The target is a flavin reductase like domain-containing protein from Streptomyces.

Target sequence: MNPPTDPPTDPLGDPPAGQVDPAAFRHVLGHVPTSVCVVTTTTARGPVGVTVGSFTSVSLDPPLVVFYGGLRSASARAIVDAGRFRVNVLAEDQHEVCAAFAGRAADRFGTGTWDLAAPAGPRLDGALAWLECDVEDSYPAGDHLAVVGRVRHPEAADGRRGPLVFQRGRLSRLDPATARHTPTHPFDWWGI

Starting nanobody sequence: QVQLVESGGALVQPGGSLRLSCAASGFILSISSMRWYRQAPGKEREWVAGIDSEESFTSYEDSVEGRFTISRDDARNTVYLQMNSLKPEDTAVYYCAALVQLAPGYTRNYWGQGTQVTVSS

Folding the sequences together gives this model.
Amino acid sequence: MNPPTDPPTDPLGDPPAGQVDPAAFRHVLGHVPTSVCVVTTTTARGPVGVTVGSFTSVSLDPPLVVFYGGLRSASARAIVDAGRFRVNVLAEDQHEVCAAFAGRAADRFGTGTWDLAAPAGPRLDGALAWLECDVEDSYPAGDHLAVVGRVRHPEAADGRRGPLVFQRGRLSRLDPATARHTPTHPFDWWGI
Amino acid sequence: QVQLVESGGALVQPGGSLRLSCAASGFILSISSMRWYRQAPGKEREWVAGIDSEESFTSYEDSVEGRFTISRDDARNTVYLQMNSLKPEDTAVYYCAALVQLAPGYTRNYWGQGTQVTVSS
Repeated sequence: MNPPTDPPTDPLGDPPAGQVDPAAFRHVLGHVPTSVCVVTTTTARGPVGVTVGSFTSVSLDPPLVVFYGGLRSASARAIVDAGRFRVNVLAEDQHEVCAAFAGRAADRFGTGTWDLAAPAGPRLDGALAWLECDVEDSYPAGDHLAVVGRVRHPEAADGRRGPLVFQRGRLSRLDPATARHTPTHPFDWWGI
Repeated sequence: QVQLVESGGALVQPGGSLRLSCAASGFILSISSMRWYRQAPGKEREWVAGIDSEESFTSYEDSVEGRFTISRDDARNTVYLQMNSLKPEDTAVYYCAALVQLAPGYTRNYWGQGTQVTVSS
């Protein structure tokens, strides 16, 4: 009696039916543009920060925001344990700050100008906006940790710079010459 | 059933001292981040002091640093705020808050009901 043999693989490399191919998943999601933020706090060991592309609004009343960090991220856990954090929304000319916190740079706060003593966590000078938050909840979501923040103090910069944008694996900026008015419909199609 | 009960609020003269207590139940204090907030009449609630869950690291709002001390007693499941050199601008309702781990990766922020501190001559 011969043992059963595995079926031959598809020479084109297609994934097995019923699975989402990780490369295809990343490719499709890469079309979704995101903001770039550095989330910061201060701990017993000093200041910490992490770059996220997942920051968004959740609620107006109460005023809630969310970001996702890797479930095993030491920085995301440190932020939850501190119970407070600042969101620094990066402006279009701050890609070097983004790189410093996305990697393992030894002196992350040496790139950019920071007020390390600012409320809720280090404040990046020249950012587009800042939000001081208390941690409201955290919970696992697959391989990530969702961190819900209650906004205590929102602030926008006075300038006219655009945001740093992440799309298709690239850091970009918005072209202000192409901006258009939003529809005036009563539906909440543009978010909260 | 997480509960936080503040006590020790009183009327004191400027320059006086007061110790607030926050009795915690329904969770393990030593693995929770504990904080004090205050809210003056007509103002937003503001953070005052915090103590980390894993190490006895403490942090303070600038206007109270050097005057206030946060501490905890894990055996009594109680957090304290020692307030010295009190000023009229310290007049507020003081709230204890805990960031409690309900399960691995699940945390929630809880508040006490507050205790009134009044500093006036």

Every statement about binding here comes from a prediction, with structures and outcomes alike computed rather than measured.

## Design 1: G105D/R108S

From what the model says, G105D/R108S likely diminishes binding greatly. In the starting nanobody, our first parent sequence, both residues lie in the CDR3 loop. The backbone of G105 hydrogen-bonds to target S138 and Y139, while R108 forms a salt bridge with target D137. The variant cannot be placed reliably on the target, so its contacts are unknown. Serine gives up the charge pair and aspartate may crowd a close backbone approach, so either could be responsible.

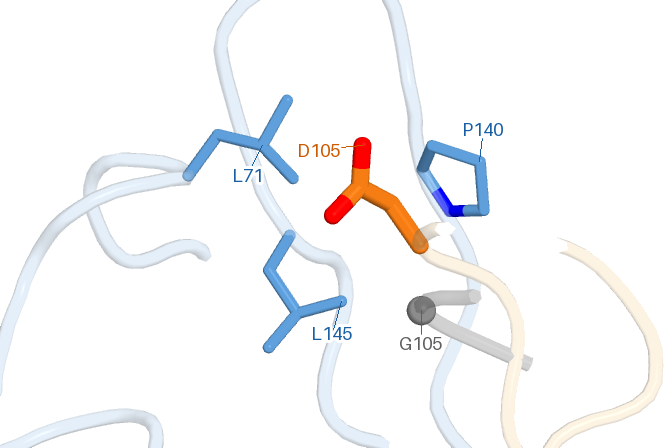
G105D near target L71, P140 and L145, with the old side chain gray, the new one orange and target residues blue. These views use one predicted model apiece and draw its polar contacts as dashes; the text goes by what most predictions agree on, which may be fewer bonds.

## Design 2: R35Y/L99Y

With R35Y/L99Y, predicted binding weakens sharply. In the parent sequence, R35 of CDR1 hydrogen-bonds to the backbone of target G83, and L99 of CDR3 rests against target G83 and V135. No dependable complex emerges for the variant, perhaps because two bulky rings cannot fit around the same small patch.

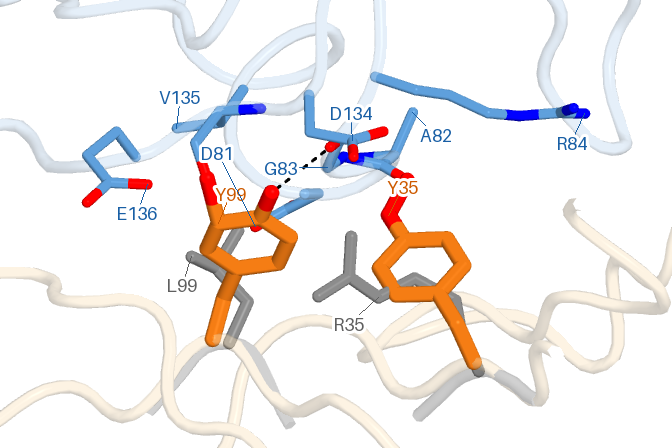
R35Y/L99Y beside target D81 to R84 and D134 to E136.

## Design 3: S33R/R108L

If S33R/R108L is introduced, the predicted verdict is severe impairment, and the binding mode becomes uncertain. Arginine replaces a small CDR1 serine that hydrogen-bonds to the backbone of target D81, where a long side chain may lack room. Leucine at 108, meanwhile, has no charge to offer target D137. Their effects cannot be separated here.

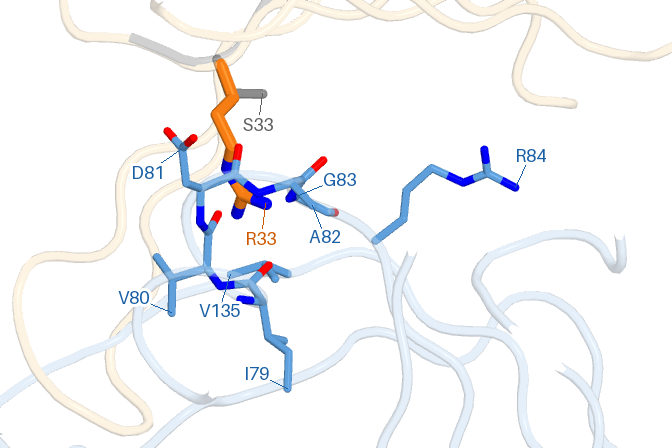
S33R, laid onto the earlier design's pose, near target I79 to R84 and V135.

## Design 4: G105W/Y106W

Following G105W/Y106W, the target is expected to be bound far more weakly than by the parent sequence. Binder Y106 originally lies against target Y139 and P140, right beside the backbone bonds of G105. The model finds no convincing fit for the variant. Adjacent tryptophans may be too large, and losing glycine also restricts the shapes CDR3 can adopt.

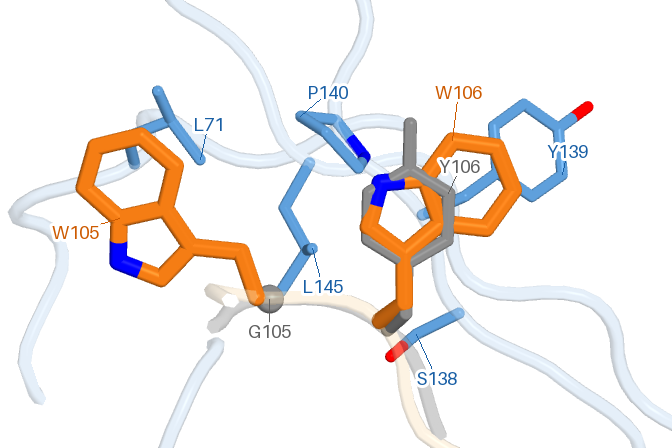
G105W/Y106W with target L71, S138, Y139, P140 and L145.

## Design 5: R35S

The model says R35S greatly weakens the interface with the target. This lone substitution leaves the nanobody without a well-defined placement, so position 35 matters in its own right. Serine can form hydrogen bonds, but it is probably too short to reach the target backbone that arginine meets at G83.

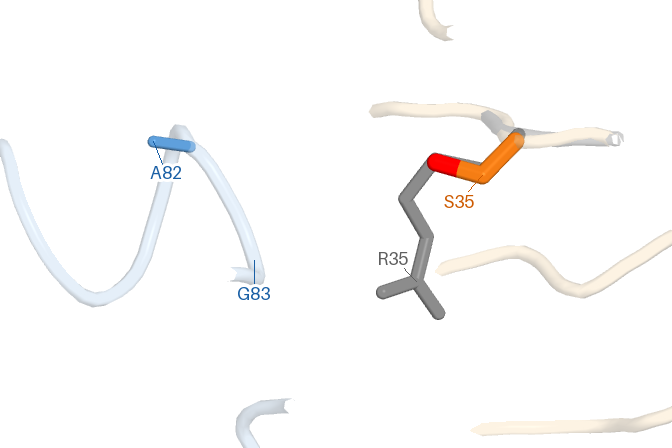
R35S, superimposed on the earlier pose, with target A82 and G83.

## Design 6: P104G/R108L

From what the model says, P104G/R108L likely reduces binding by a wide margin. P104 in CDR3 only grazes target P140, but its ring may hold the loop in a shape that flexible glycine cannot maintain. Leucine again removes the charge that pairs with target D137. With no trustworthy arrangement to inspect, both explanations remain open.

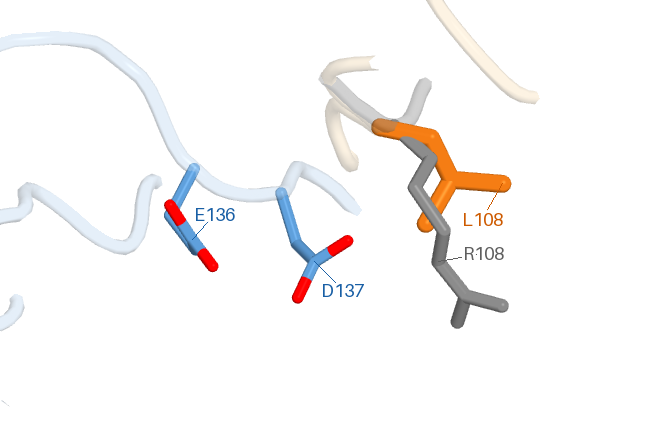
R108L, laid onto the earlier pose, beside target E136 and D137.

## Design 7: L99K/T107K

With L99K/T107K, modelled binding falls steeply, and the complex is poorly defined. Binder L99 ordinarily touches target G83 and V135, while T107, also in CDR3, leans on target V80 and hydrogen-bonds with S138. Lysines would put charges against these nonpolar valines, a plausible penalty even with acidic target residues nearby.

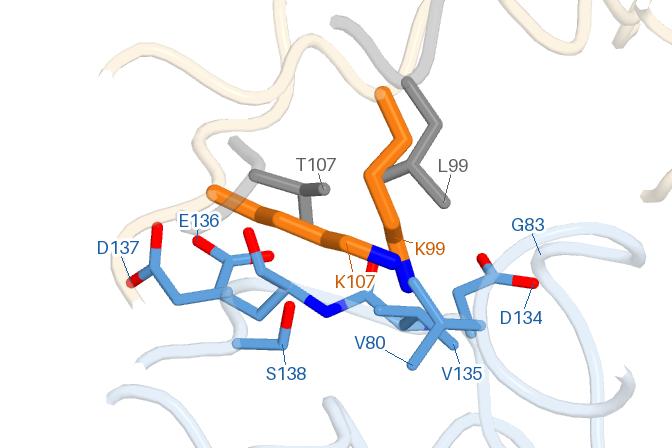
L99K/T107K, overlaid on the earlier pose, near target V80, G83, V135 and S138.

## Design 8: R35H/D52E

If R35H/D52E is introduced, the computed verdict is a large improvement. H35 trades arginine's bond to target G83 for one to the backbone of A82, and settles against target R84. In CDR2, D52 sits close to the like-charged target D81, whereas E52 contacts A82. Elsewhere, binder F57 gains contact with target T42, and binder G105 loses its backbone bond to target Y139.

Both substitutions could ease repulsion: histidine is mostly neutral beside the positive R84, and glutamate's extra length may let its charge avoid D81. Neither can take the credit alone, and both enter the parent sequence.

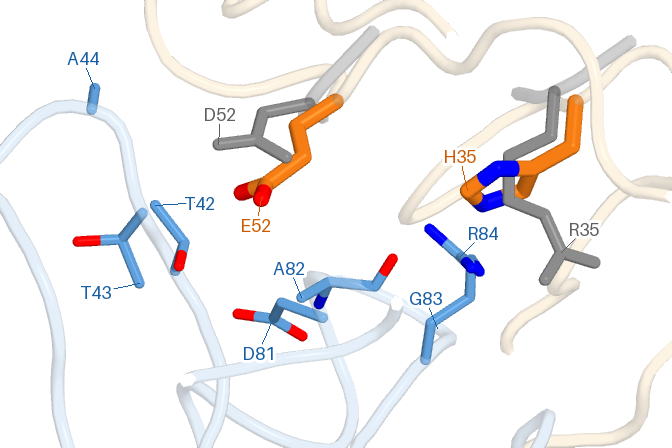
R35H/D52E with target T42 to A44 and D81 to R84.

## Design 9: Y106R/T107D

Following Y106R/T107D, the nanobody is predicted to hold the target much less well than the new parent sequence does. Arginine removes the aromatic ring that meets target Y139 and P140, and aspartate puts a charge where threonine touches target V80. No reliable placement results, consistent with this part of CDR3 needing nonpolar surface.

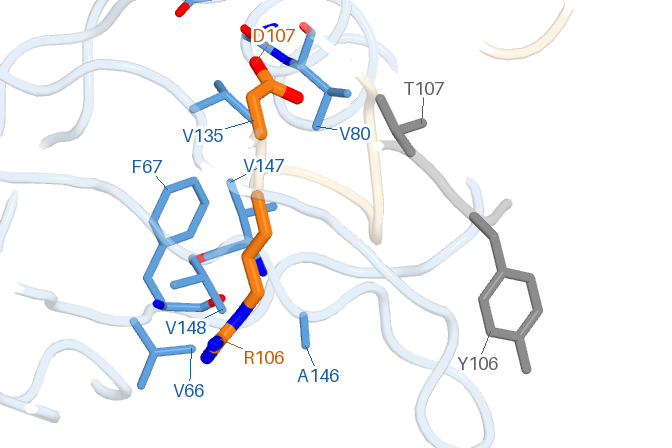
Y106R/T107D, laid onto the earlier pose, with target residues including I79, V80, V135 and V147.

## Design 10: S33V

The model says S33V weakens the interface drastically, leaving the docking in doubt. Valine is only modestly larger than serine, but it is branched and lacks a hydroxyl to bond with the backbone of target D81. Position 33 therefore seems to need a small polar side chain, which would also fit the result for S33R/R108L.

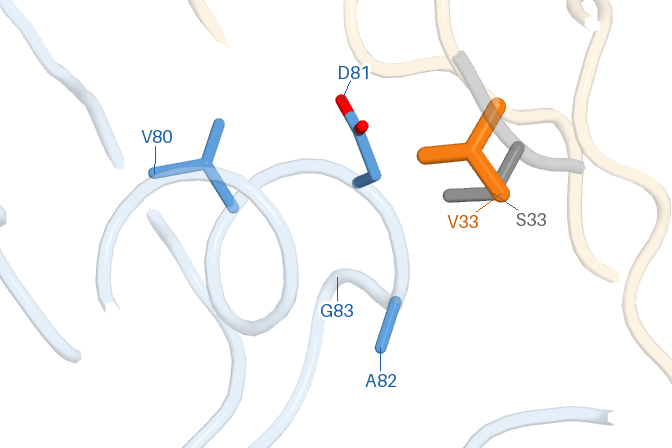
S33V next to target V80, D81, A82 and G83.

## Design 11: E55G

From what the model says, E55G likely diminishes binding, though less drastically than S33V. E55 in CDR2 forms a salt bridge with target R45, whereas glycine makes no persistent contact. The bond from binder S33 to the backbone of target D81 also disappears, suggesting that the charge pair helps steady the neighbouring loop.

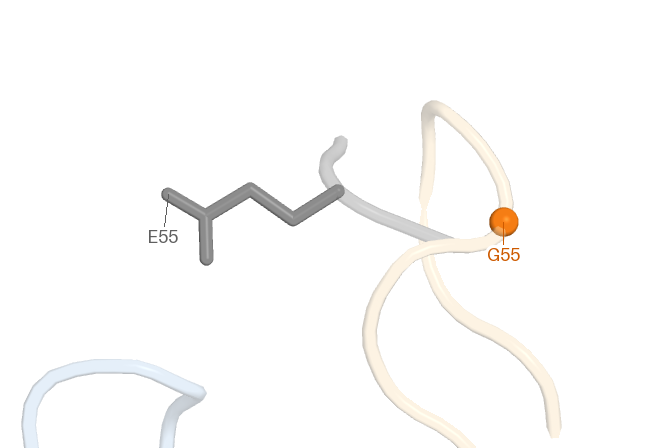
E55G, with the old binder laid onto the new pose and no target residue close enough to draw.

## Design 12: E55L/R108L

With E55L/R108L, binding is predicted to weaken greatly. The parent sequence uses these residues for salt bridges with target R45 and D137, respectively, and leucine can form neither. The model no longer settles on a clear complex, plausibly because CDR2 and CDR3 each lose a charged anchor.

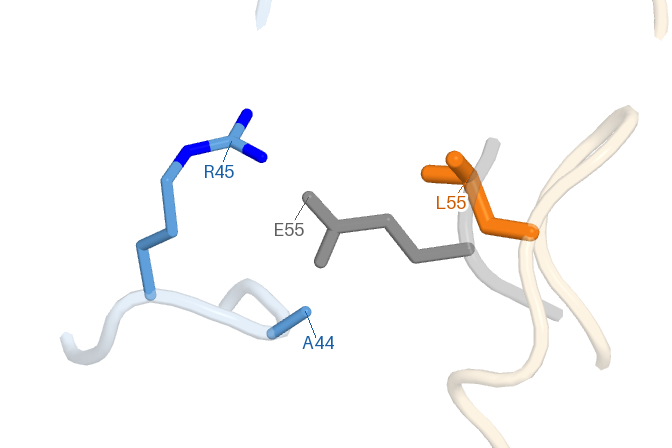
E55L, superimposed on the earlier pose, beside target A44 and R45.

## Design 13: Y106T/R108H

If Y106T/R108H is introduced, the expected result is a major loss of binding. Threonine offers target Y139 and P140 much less surface than tyrosine does. Histidine, shorter than arginine and usually uncharged, is probably a poor partner for target D137. These remain inferences, since the variant's position on the target is unresolved.

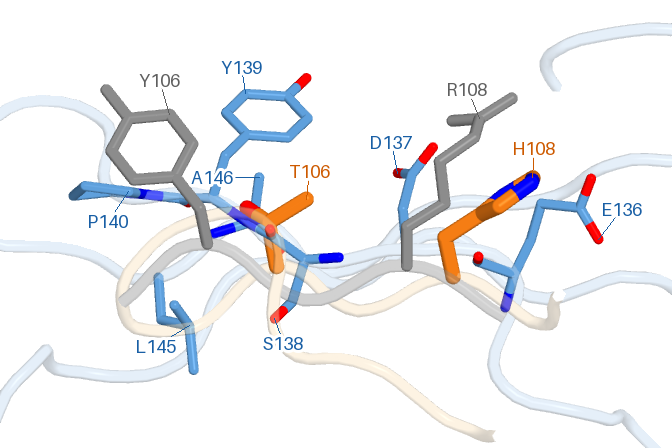
Y106T/R108H, overlaid on the earlier pose, along target E136 to P140.

## Design 14: E52T/T107V

Following E52T/T107V, the target is predicted to be bound better than by the parent sequence. T52 only brushes target D81 and A82, giving up glutamate's firmer contact with A82 but removing a negative charge near D81. V107 loses threonine's side-chain hydrogen bond to target S138, yet keeps the backbone bond to that residue and the contact with target V80. Binder L99 shifts its packing from target V80 to G83.

The hydroxyl at 107 thus appears dispensable. The gain could reflect less repulsion, a better nonpolar match to V80, or both, and the pair is carried forward.

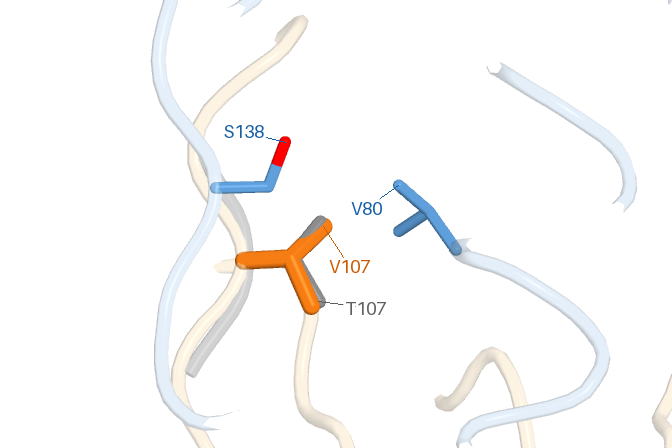
T107V with target V80 and S138.

## Design 15: S32H/T52R

The model says S32H/T52R severely weakens the interface. In the parent sequence, S32 of CDR1 lightly touches target D81, as does T52. Arginine might seem a natural partner for that aspartate, yet no credible complex forms. Such faint contacts do not explain the result, although two larger side chains may overcrowd the site.

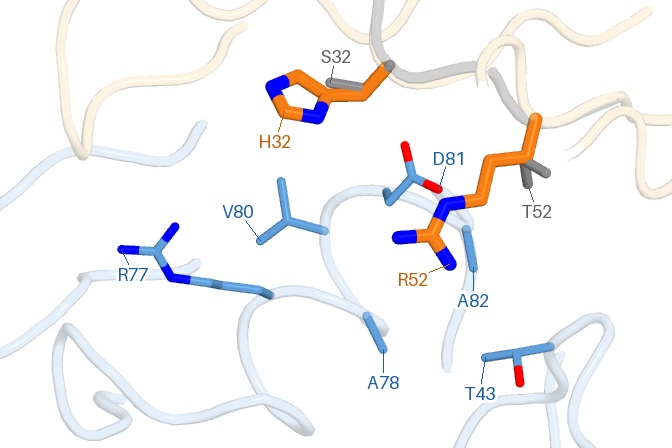
S32H/T52R, laid onto the earlier pose, near target T43, R77, D81 and A82.

## Design 16: N109K

From what the model says, N109K likely enhances binding. N109 in CDR3 lies against target E136 and pairs with it backbone to backbone. Lysine keeps that pairing and exchanges the packing for a hydrogen bond to the backbone of target V135. Its positive charge may also suit this acidic strand, which carries D134, E136 and D137.

The effects spread to CDR2, where S53 and the backbone of E54 gain hydrogen bonds to target D81, and the like-charge encounter between E54 and D81 disappears. Binder H35 loses its bond to target A82. N109K joins the parent sequence.

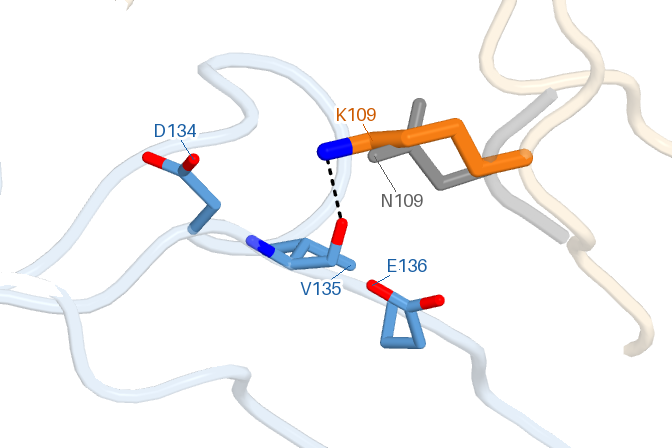
N109K beside target D134, V135 and E136.

## Design 17: E55R/Y106P

With E55R/Y106P, computed binding weakens greatly. R55 touches target A44 and R45, but the salt bridge with R45 becomes a meeting of positive charges. P106 still contacts target Y139 and P140 and adds L145, though proline may strain the loop. Binder E54 now pairs with target R45 and binder S32 engages target D81, while T52 and S53 lose their hold on D81. The new contacts apparently fail to compensate, and the parent sequence stays.

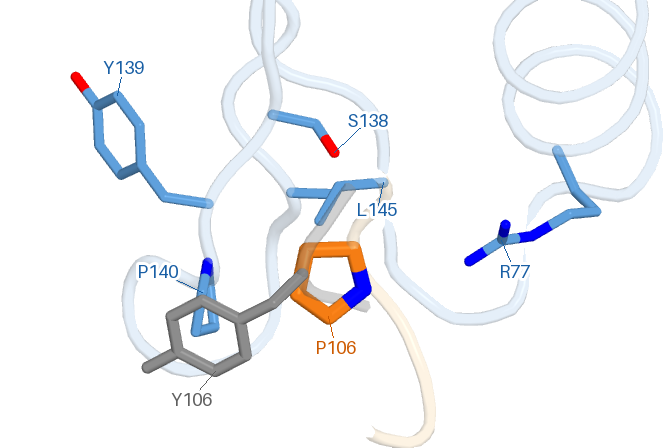
Y106P with target R77, S138, Y139, P140 and L145.

## What the predictions favor

The best design overall is design 16, which carries R35H/D52T/T107V/N109K relative to the start. Its interface is confidently modelled, and its predicted binding is far better than that of the starting nanobody.

Final sequence: QVQLVESGGALVQPGGSLRLSCAASGFILSISSMHWYRQAPGKEREWVAGITSEESFTSYEDSVEGRFTISRDDARNTVYLQMNSLKPEDTAVYYCAALVQLAPGYVRKYWGQGTQVTVSS

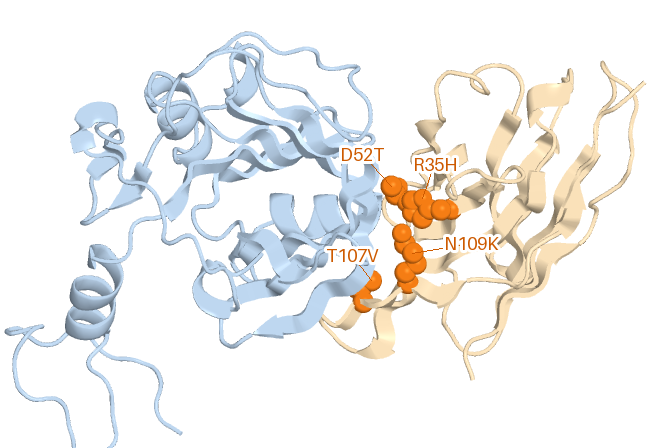
The whole final complex, with the target pale blue, the binder pale orange and side chains that differ from the start as orange spheres.

The predictions favor a CDR3 that runs along the target strand from V135 to Y139, held by backbone hydrogen bonds from binder positions 105, 107 and 109. The preferred loop has leucine at 99 and valine at 107 against target V135 and V80, glycine at 105, and tyrosine at 106 against target Y139 and P140. Arginine at 108 and lysine at 109 complement the acidic strand. Every design replacing R108 fares much worse, although each includes another substitution.

Around target D81 to R84, the favored binder residues are serine at 33, histidine at 35 and compact, uncharged polar side chains at 52 and 53. Binder E55 supplies the negative partner for target R45, and F57 covers target T42 to A44. Framework Y37 and W47 meet target D134 and R84, though they, like S53 and F57, are never varied.

The clearest things to avoid are valine at 33, serine at 35 and glycine at 55, each predicted to cost binding by itself. Paired substitutions also argue against added bulk at 105, charges facing the target's valines, a positive residue opposite target R45, and crowding around target D81.